The binder, a nanobody, covered a patch of strands and loops on a B30.2/SPRY domain-containing protein from Oscillibacter. This surface combined small and hydrophobic side chains with an acidic loop. All structures and binding outcomes here came from computational prediction, and none was measured experimentally.

Target sequence: MGECILAGHPQGGKIGDGTYTGDGQATRTISLGVTPKWVLVFDTKGRTAQYIYTSSGYRPNAYYGGLAITGSPSTAVSIVDGGFAVAYVDDTYGDDICTNYSGQAYNYIYGT

Starting nanobody: EVQLVESGGGLVQAGGSLRLSCVASGIDLGELLLAWYRQPPGNERDWVATIFRDKTYYADSVKGRFTVSRDNAKNTLYLQMNSLEPEDTATYYCWDFFRSIWGQGTLVTVSS

Backbone model:
Amino acid sequence: MGECILAGHPQGGKIGDGTYTGDGQATRTISLGVTPKWVLVFDTKGRTAQYIYTSSGYRPNAYYGGLAITGSPSTAVSIVDGGFAVAYVDDTYGDDICTNYSGQAYNYIYGT
Amino acid sequence: EVQLVESGGGLVQAGGSLRLSCVASGIDLGELLLAWYRQPPGNERDWVATIFRDKTYYADSVKGRFTVSRDNAKNTLYLQMNSLEPEDTATYYCWDFFRSIWGQGTLVTVSS
């Protein structure tokens, strides 16, 4: 199977993938050995976020992943030199960033 | 333009204390996921502490000795370091997770 190339584009970047297990640090970098143009992180169920119903309506409860793109700030994943960053933080209002929860397996795909 | 500038490093004897500052410009710190990292001489950067809204997180090696805090009126992140040990010798960096912006660092040297 060759490279995944979008229709109408000249030959360009590569698609990579991998996994990591969260270690529970509040912030952490994952090394790819290359700075990606984008990265998508998701948990083992394919989730990037969990939503719940509250008295204030339907809202996010936790972020298990997301799409990070160069030059665009992200909620739960950010691009760094040589890879990407993930986090495990919570707040009083339940907008948890859970891309580095201890023992949790994650998948990612990225392009350069 | 967004910048983070650390200060407050210096030479201190073991058992002493220092307070590091990280002043932000071009962005308000109040909603950010901010971290202190340190790079010991000849080593990789290690996570030290993180603050997100009303929650703080610490590496095991600094718990009980270091305190991270934020003064939103001064747009400044602090790291209070007590009971310093020679292994705390490092260049200390502040970091904005969402934008992946690092400061230039401030050197802390702890002598025995």

Residues are numbered sequentially along each chain, not by an antibody scheme. The binder's CDR2 met the target's Val89 and the loop carrying Asp90 and Asp91, CDR3 lay across target residues 75–87, and the framework reached target residues 25–27. Each design mutated the incumbent, the best binder so far, and was compared with it.

## Design 1: S100Y

Binder Ser100, in CDR3, hydrogen-bonded to the backbone of target Ile79. Tyrosine ranked far worse, and the complex could not be modelled with confidence. A large ring probably did not fit so near the target backbone.

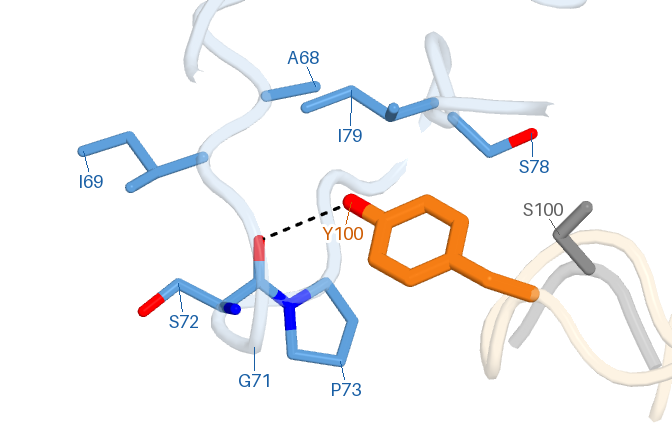
S100Y near target Ser78 and Ile79, with the old side chain gray, the new one orange and target residues blue, as in all close-ups. Here and below, any dashes link polar atoms that lie close in one sampled model; some don't hold up in repeat predictions, and the text doesn't count them.

## Design 2: Y57W/F97L

In CDR2, Tyr57 contacted target Ala26 and Val89 and hydrogen-bonded to Asp90. In CDR3, Phe97 lay against target Ala76, Val77 and the Ala85–Ala87 strand, its backbone bonded to Ser78. The pair was far inferior by the score and gave no reliable pose. Losing either the hydroxyl at 57 or the ring at 97 could have been responsible.

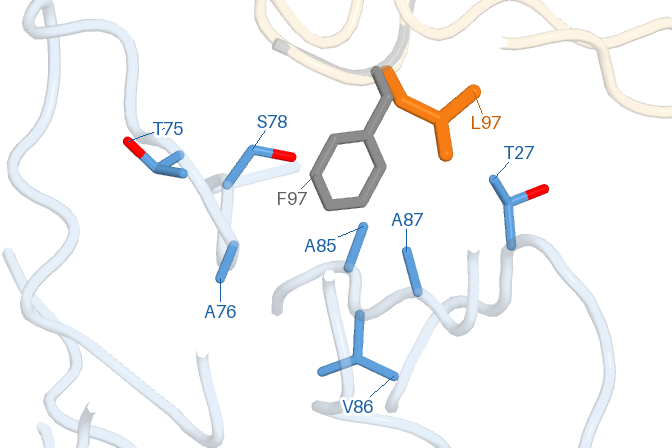
F97L overlaid on the incumbent's pose, near target Ala76, Ser78 and Ala85–Ala87.

## Design 3: F52E

Binder Phe52, in CDR2, rested on target Val89. Glutamate was expected to hurt. It placed a negative charge near target Asp91, while binder Arg53 lost its packing on Asp91 and Tyr57 a hydrogen bond to Asp90. Repulsion and the missing ring plausibly both contributed.

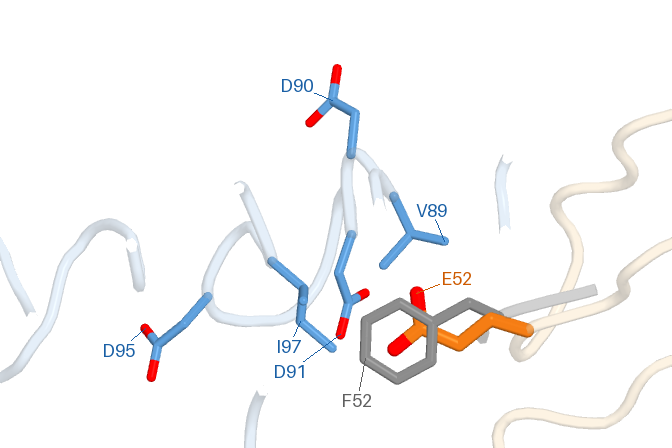
F52E beside target Val89, Asp90 and Asp91.

## Design 4: F97Y

This mutation added a hydroxyl to binder Phe97, the ring lying on target Ala76, Val77 and Ala85–Ala87. It ranked worse. The nanobody adopted a different pose, with Tyr97 against target Leu40, suggesting that the original, largely nonpolar site accommodated a hydroxyl poorly.

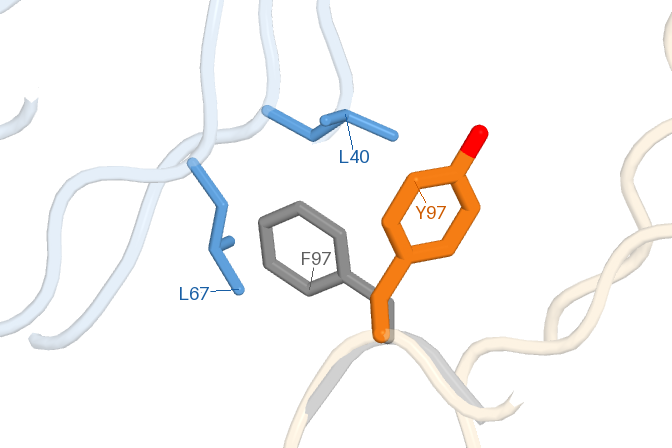
F97Y near target Leu40 and Leu67, with the incumbent overlaid on the variant's pose.

## Design 5: F52Y/R53K

Binder Phe52 touched target Val89, and its neighbor Arg53 formed a salt bridge with Asp91. The double mutant was superior by the score and became the incumbent. Tyr52 kept Val89 and also reached target Asp90 and Ile97, while Lys53 paired with both Asp91 and Asp95. Broader ring contact and better charge pairing could each explain the gain.

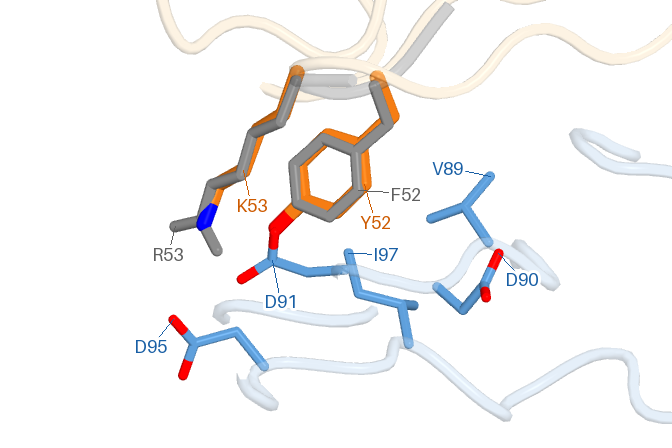
F52Y/R53K among target Val89, Asp90, Asp91, Asp95 and Ile97.

## Design 6: Y52V

The newly introduced Tyr52 spanned target Val89, Asp90 and Ile97. With valine the design ranked far worse, and its placement was uncertain. A short, branched side chain probably could not cover the same surface.

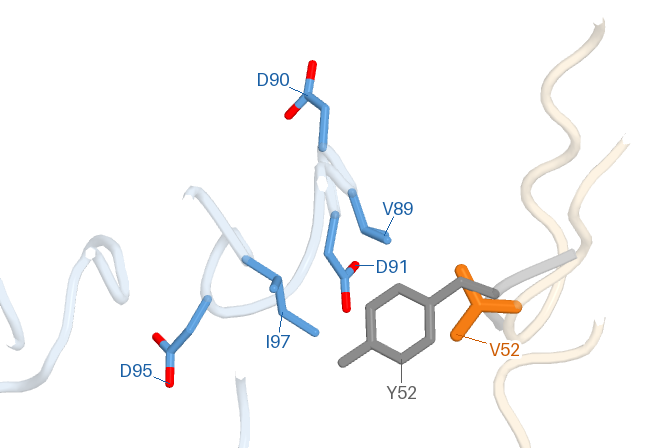
Y52V facing target Val89, Asp90 and Ile97.

## Design 7: L33I

Binder Leu33, in CDR1, leaned on target Val89. Its isomer left the ranking essentially unchanged, and the incumbent was retained. Ile33 kept the contact, so either aliphatic shape appeared to serve. Elsewhere, binder Phe98 left target Ile97, and binder Asp54 no longer sat near the like-charged Asp91.

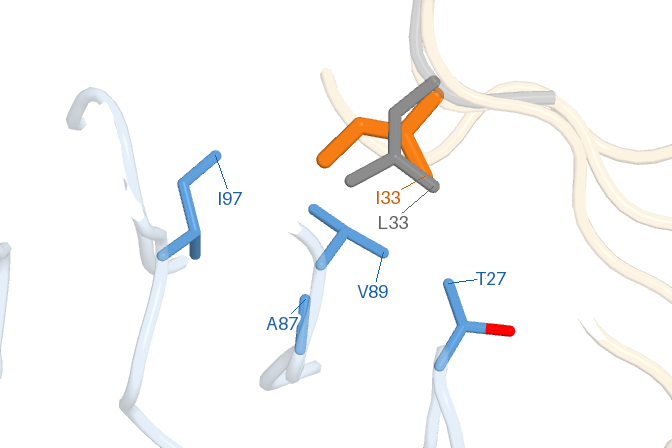
L33I next to target Val89.

## Design 8: K55R/F97V

Lys55, in CDR2, formed a salt bridge with target Asp90, and Phe97 covered the patch around target Ala85–Ala87. Together the mutations were expected to hurt. Arg55 preserved the salt bridge. Val97 kept the backbone bond to Ser78 but exchanged the patch for target Thr27, and binder Trp95 shifted from Thr27 to Thr29. The lost ring was the likelier cause, although it was not isolated.

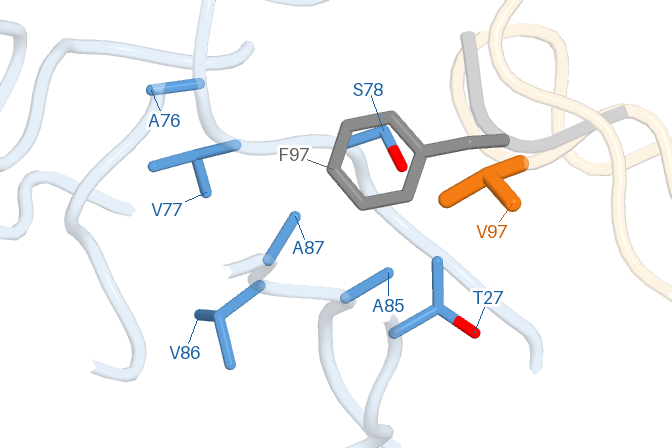
F97V near target Thr27, Ser78 and Ala85–Ala87.

## Design 9: Y52E

Glutamate was introduced at binder position 52 again, now replacing the tyrosine on target Val89, Asp90 and Ile97. The result was far inferior by the score, with no dependable binding mode. As in design 3, an acid seemed ill-suited to a site bordered by aspartates.

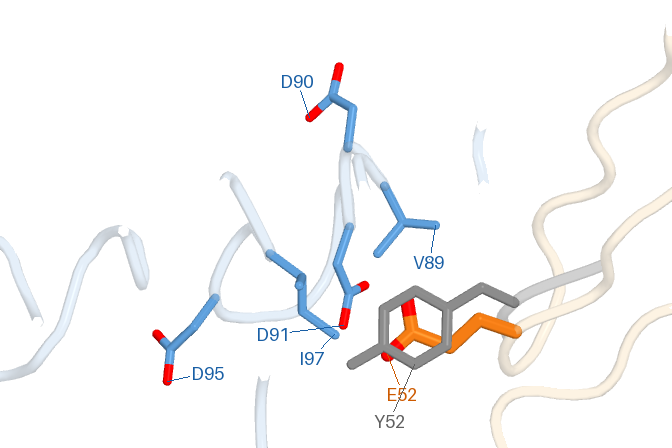
Y52E near target Asp90, Asp91 and Asp95.

## Design 10: A35F

Binder Ala35, in CDR1, only grazed target Thr27. Phenylalanine ranked worse. It did press against Thr27, and binder Trp47 and Trp95 gained contacts, but Tyr37 lost its hydrogen bond to Thr27, Trp47 left target Gln25 and Thr50 left Ala26. The added bulk apparently disturbed neighbors that already fitted.

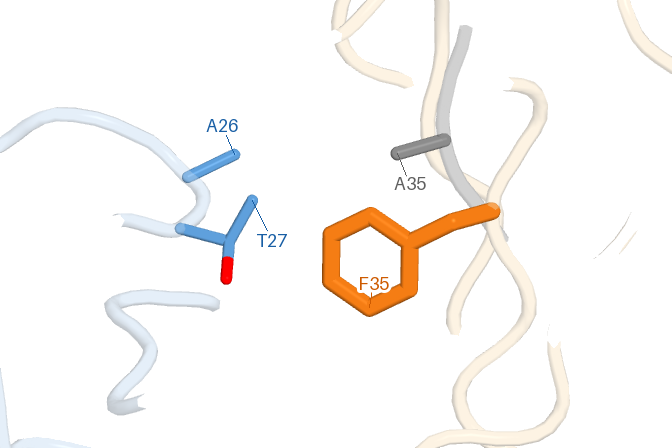
A35F beside target Ala26 and Thr27.

## Design 11: S100L

In this incumbent, binder Ser100 made only marginal contact with target Ile79 and Val80. Leucine was expected to hurt. It packed against target Ser78 and Ile79, but binder Phe98 lost target Ile97. Taken with design 1, this suggested that bulk here displaced CDR3.

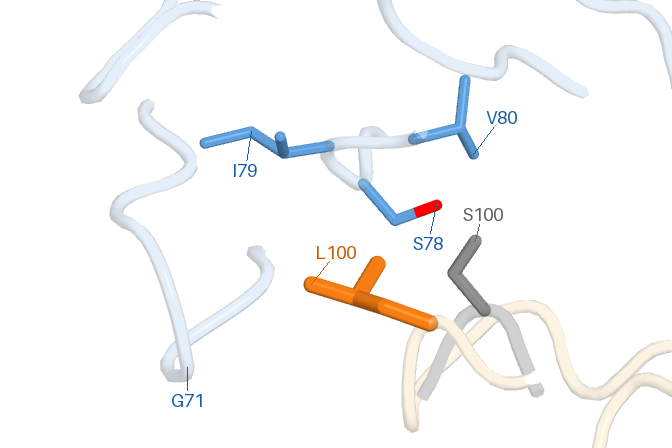
S100L alongside target Ser78, Ile79 and Val80.

## Design 12: E31G

Binder Glu31, in CDR1, had no persistent contact with the target. The glycine variant ranked better and became the incumbent. Gly31 made no stable contact either, but binder Trp95 gained target Val80 and Phe97 gained Ser78, while Asp54 lost its hydrogen bond to Thr92. The effect appeared indirect, perhaps arising from loop flexibility or from less negative charge facing an acidic site.

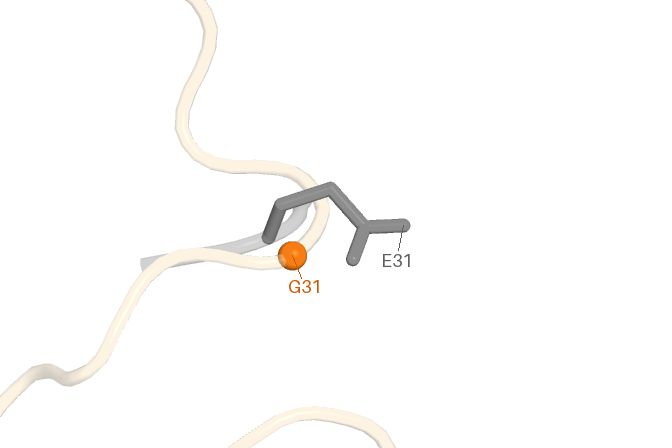
E31G, with no target residue close enough to be drawn.

## Design 13: Y52I/F98I

Binder Tyr52 now contacted target Val89 and Asp90 and hydrogen-bonded to the Asp95 backbone. Phe98, in CDR3, lay on target Thr75 and Ile97. Replacing both rings was far inferior by the score and left the pose unresolved. Given design 6, the change at 52 may have sufficed, so the role of Phe98 remained unclear.

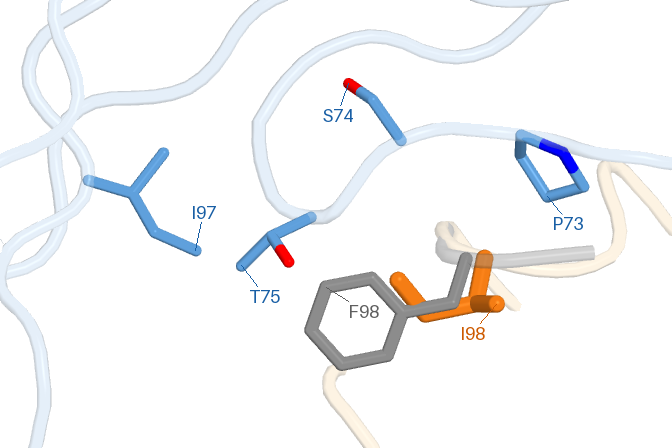
F98I near target Thr75 and Ile97.

## Design 14: K55Q

Binder Lys55 lay against target Asp90 and formed a salt bridge with it. Neutral glutamine ranked about the same, and the incumbent stayed. Gln55 merely brushed Asp90 and Thr92, so the salt bridge seemed to contribute little.

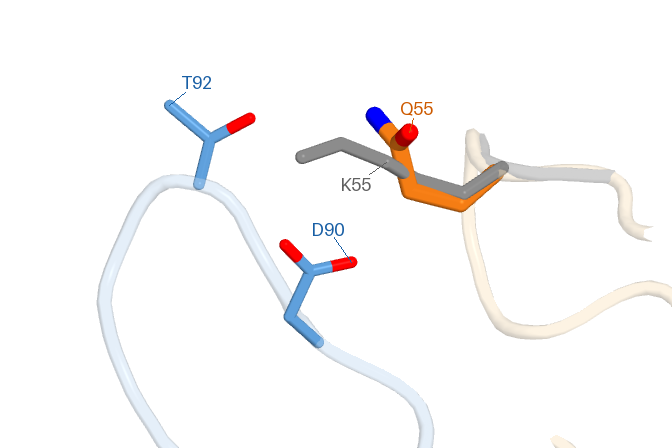
K55Q beside target Asp90 and Thr92.

## Design 15: R99S

Binder Arg99, in CDR3, rested against target Pro73. The serine variant was inferior by the score. Ser99 had no lasting contact, and binder Phe97 lost target Ser78, although Leu33 and Thr50 gained packing on Thr27. The long arginine side chain may have steadied CDR3.

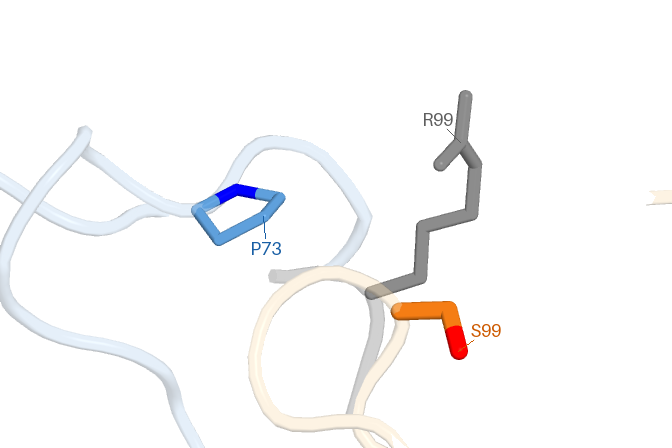
R99S opposite target Pro73.

## Design 16: A35G/Y57V

Binder Ala35 lightly touched target Thr27, while Tyr57 contacted Ala26 and Val89 and bonded to the side chain and backbone of Asp90. Shrinking both ranked far worse, and no trustworthy pose emerged. Tyr57 had more interactions to lose, but glycine could also have loosened the nanobody fold.

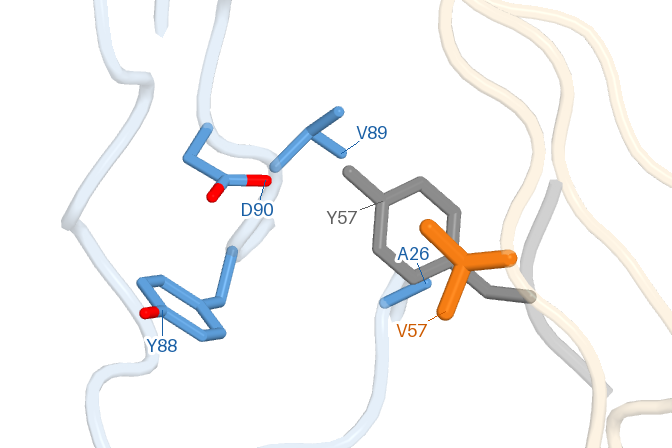
Y57V near target Ala26, Val89 and Asp90.

## Design 17: Y52T/R99I

Binder Tyr52 engaged target Val89, Asp90 and the Asp95 backbone, and Arg99 touched Pro73. The combination was expected to hurt greatly, and the binder could not be placed confidently. Threonine offered a hydroxyl but probably lacked the reach of tyrosine, and losing Arg99 may have added to the cost.

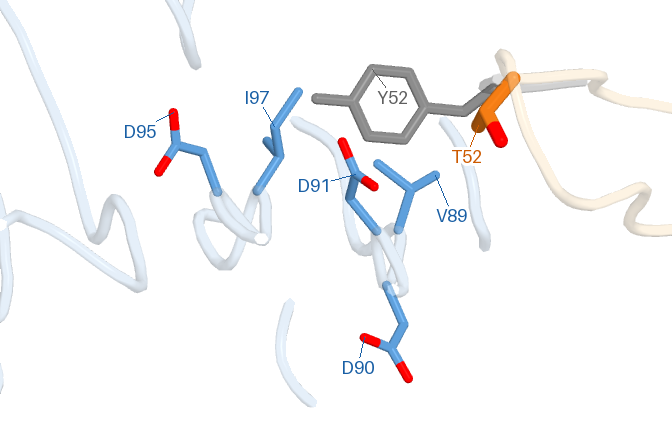
Y52T facing target Val89, Asp90 and Asp95.

## Design 18: T50I/Y52F

In CDR2, Thr50 contacted target Ala26 and hydrogen-bonded to Thr27, while Tyr52 bonded to the Asp95 backbone. Removing both hydroxyls ranked far worse, with no well-defined complex. Phe52 had supported a pose in the starting binder, which cast suspicion on the larger, nonpolar Ile50, though the mutations were not separated.

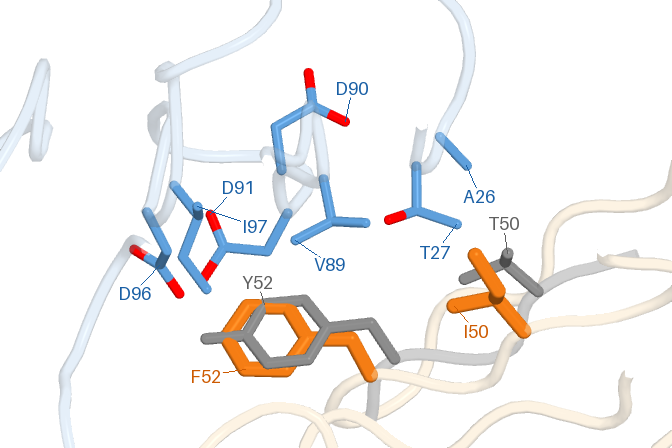
T50I/Y52F near target Ala26, Thr27, Val89 and Asp90.

## Overall result

Design 12 was the best, carrying E31G/F52Y/R53K. It ranked far better than the starting nanobody, and its predicted interface was moderately confident.

Final sequence: EVQLVESGGGLVQAGGSLRLSCVASGIDLGGLLLAWYRQPPGNERDWVATIYKDKTYYADSVKGRFTVSRDNAKNTLYLQMNSLEPEDTATYYCWDFFRSIWGQGTLVTVSS

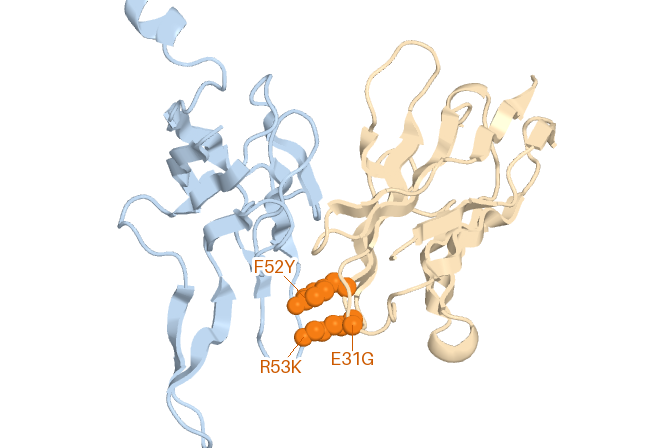
The final complex, with the target pale blue, the binder pale orange and the side chains that differ from the start as orange spheres.

## What the predictions favored

The predictions favored aromatic binder residues at the center of the interface: phenylalanine at 97 on the target's nonpolar Ala85–Ala87 patch, and tyrosine at 52 between Val89 and the acidic loop. Tyr57 and Phe98 also appeared worth keeping, although they were changed only in pairs. Lys53, introduced together with Tyr52, complemented target Asp91 and Asp95, and Arg99 was preferred to serine against Pro73.

Around target Thr27, the best model kept hydrogen bonds from binder Tyr37, Trp47 and Thr50, and packing from Trp95. Small residues suited binder positions 35 and 100, and glycine was preferred to glutamate at 31. Position 33 accepted leucine or isoleucine, and 55 did not need a charge. The changes to avoid were an acidic or short, branched side chain at 52, a hydroxyl on the ring at 97, and bulk at 35 or 100.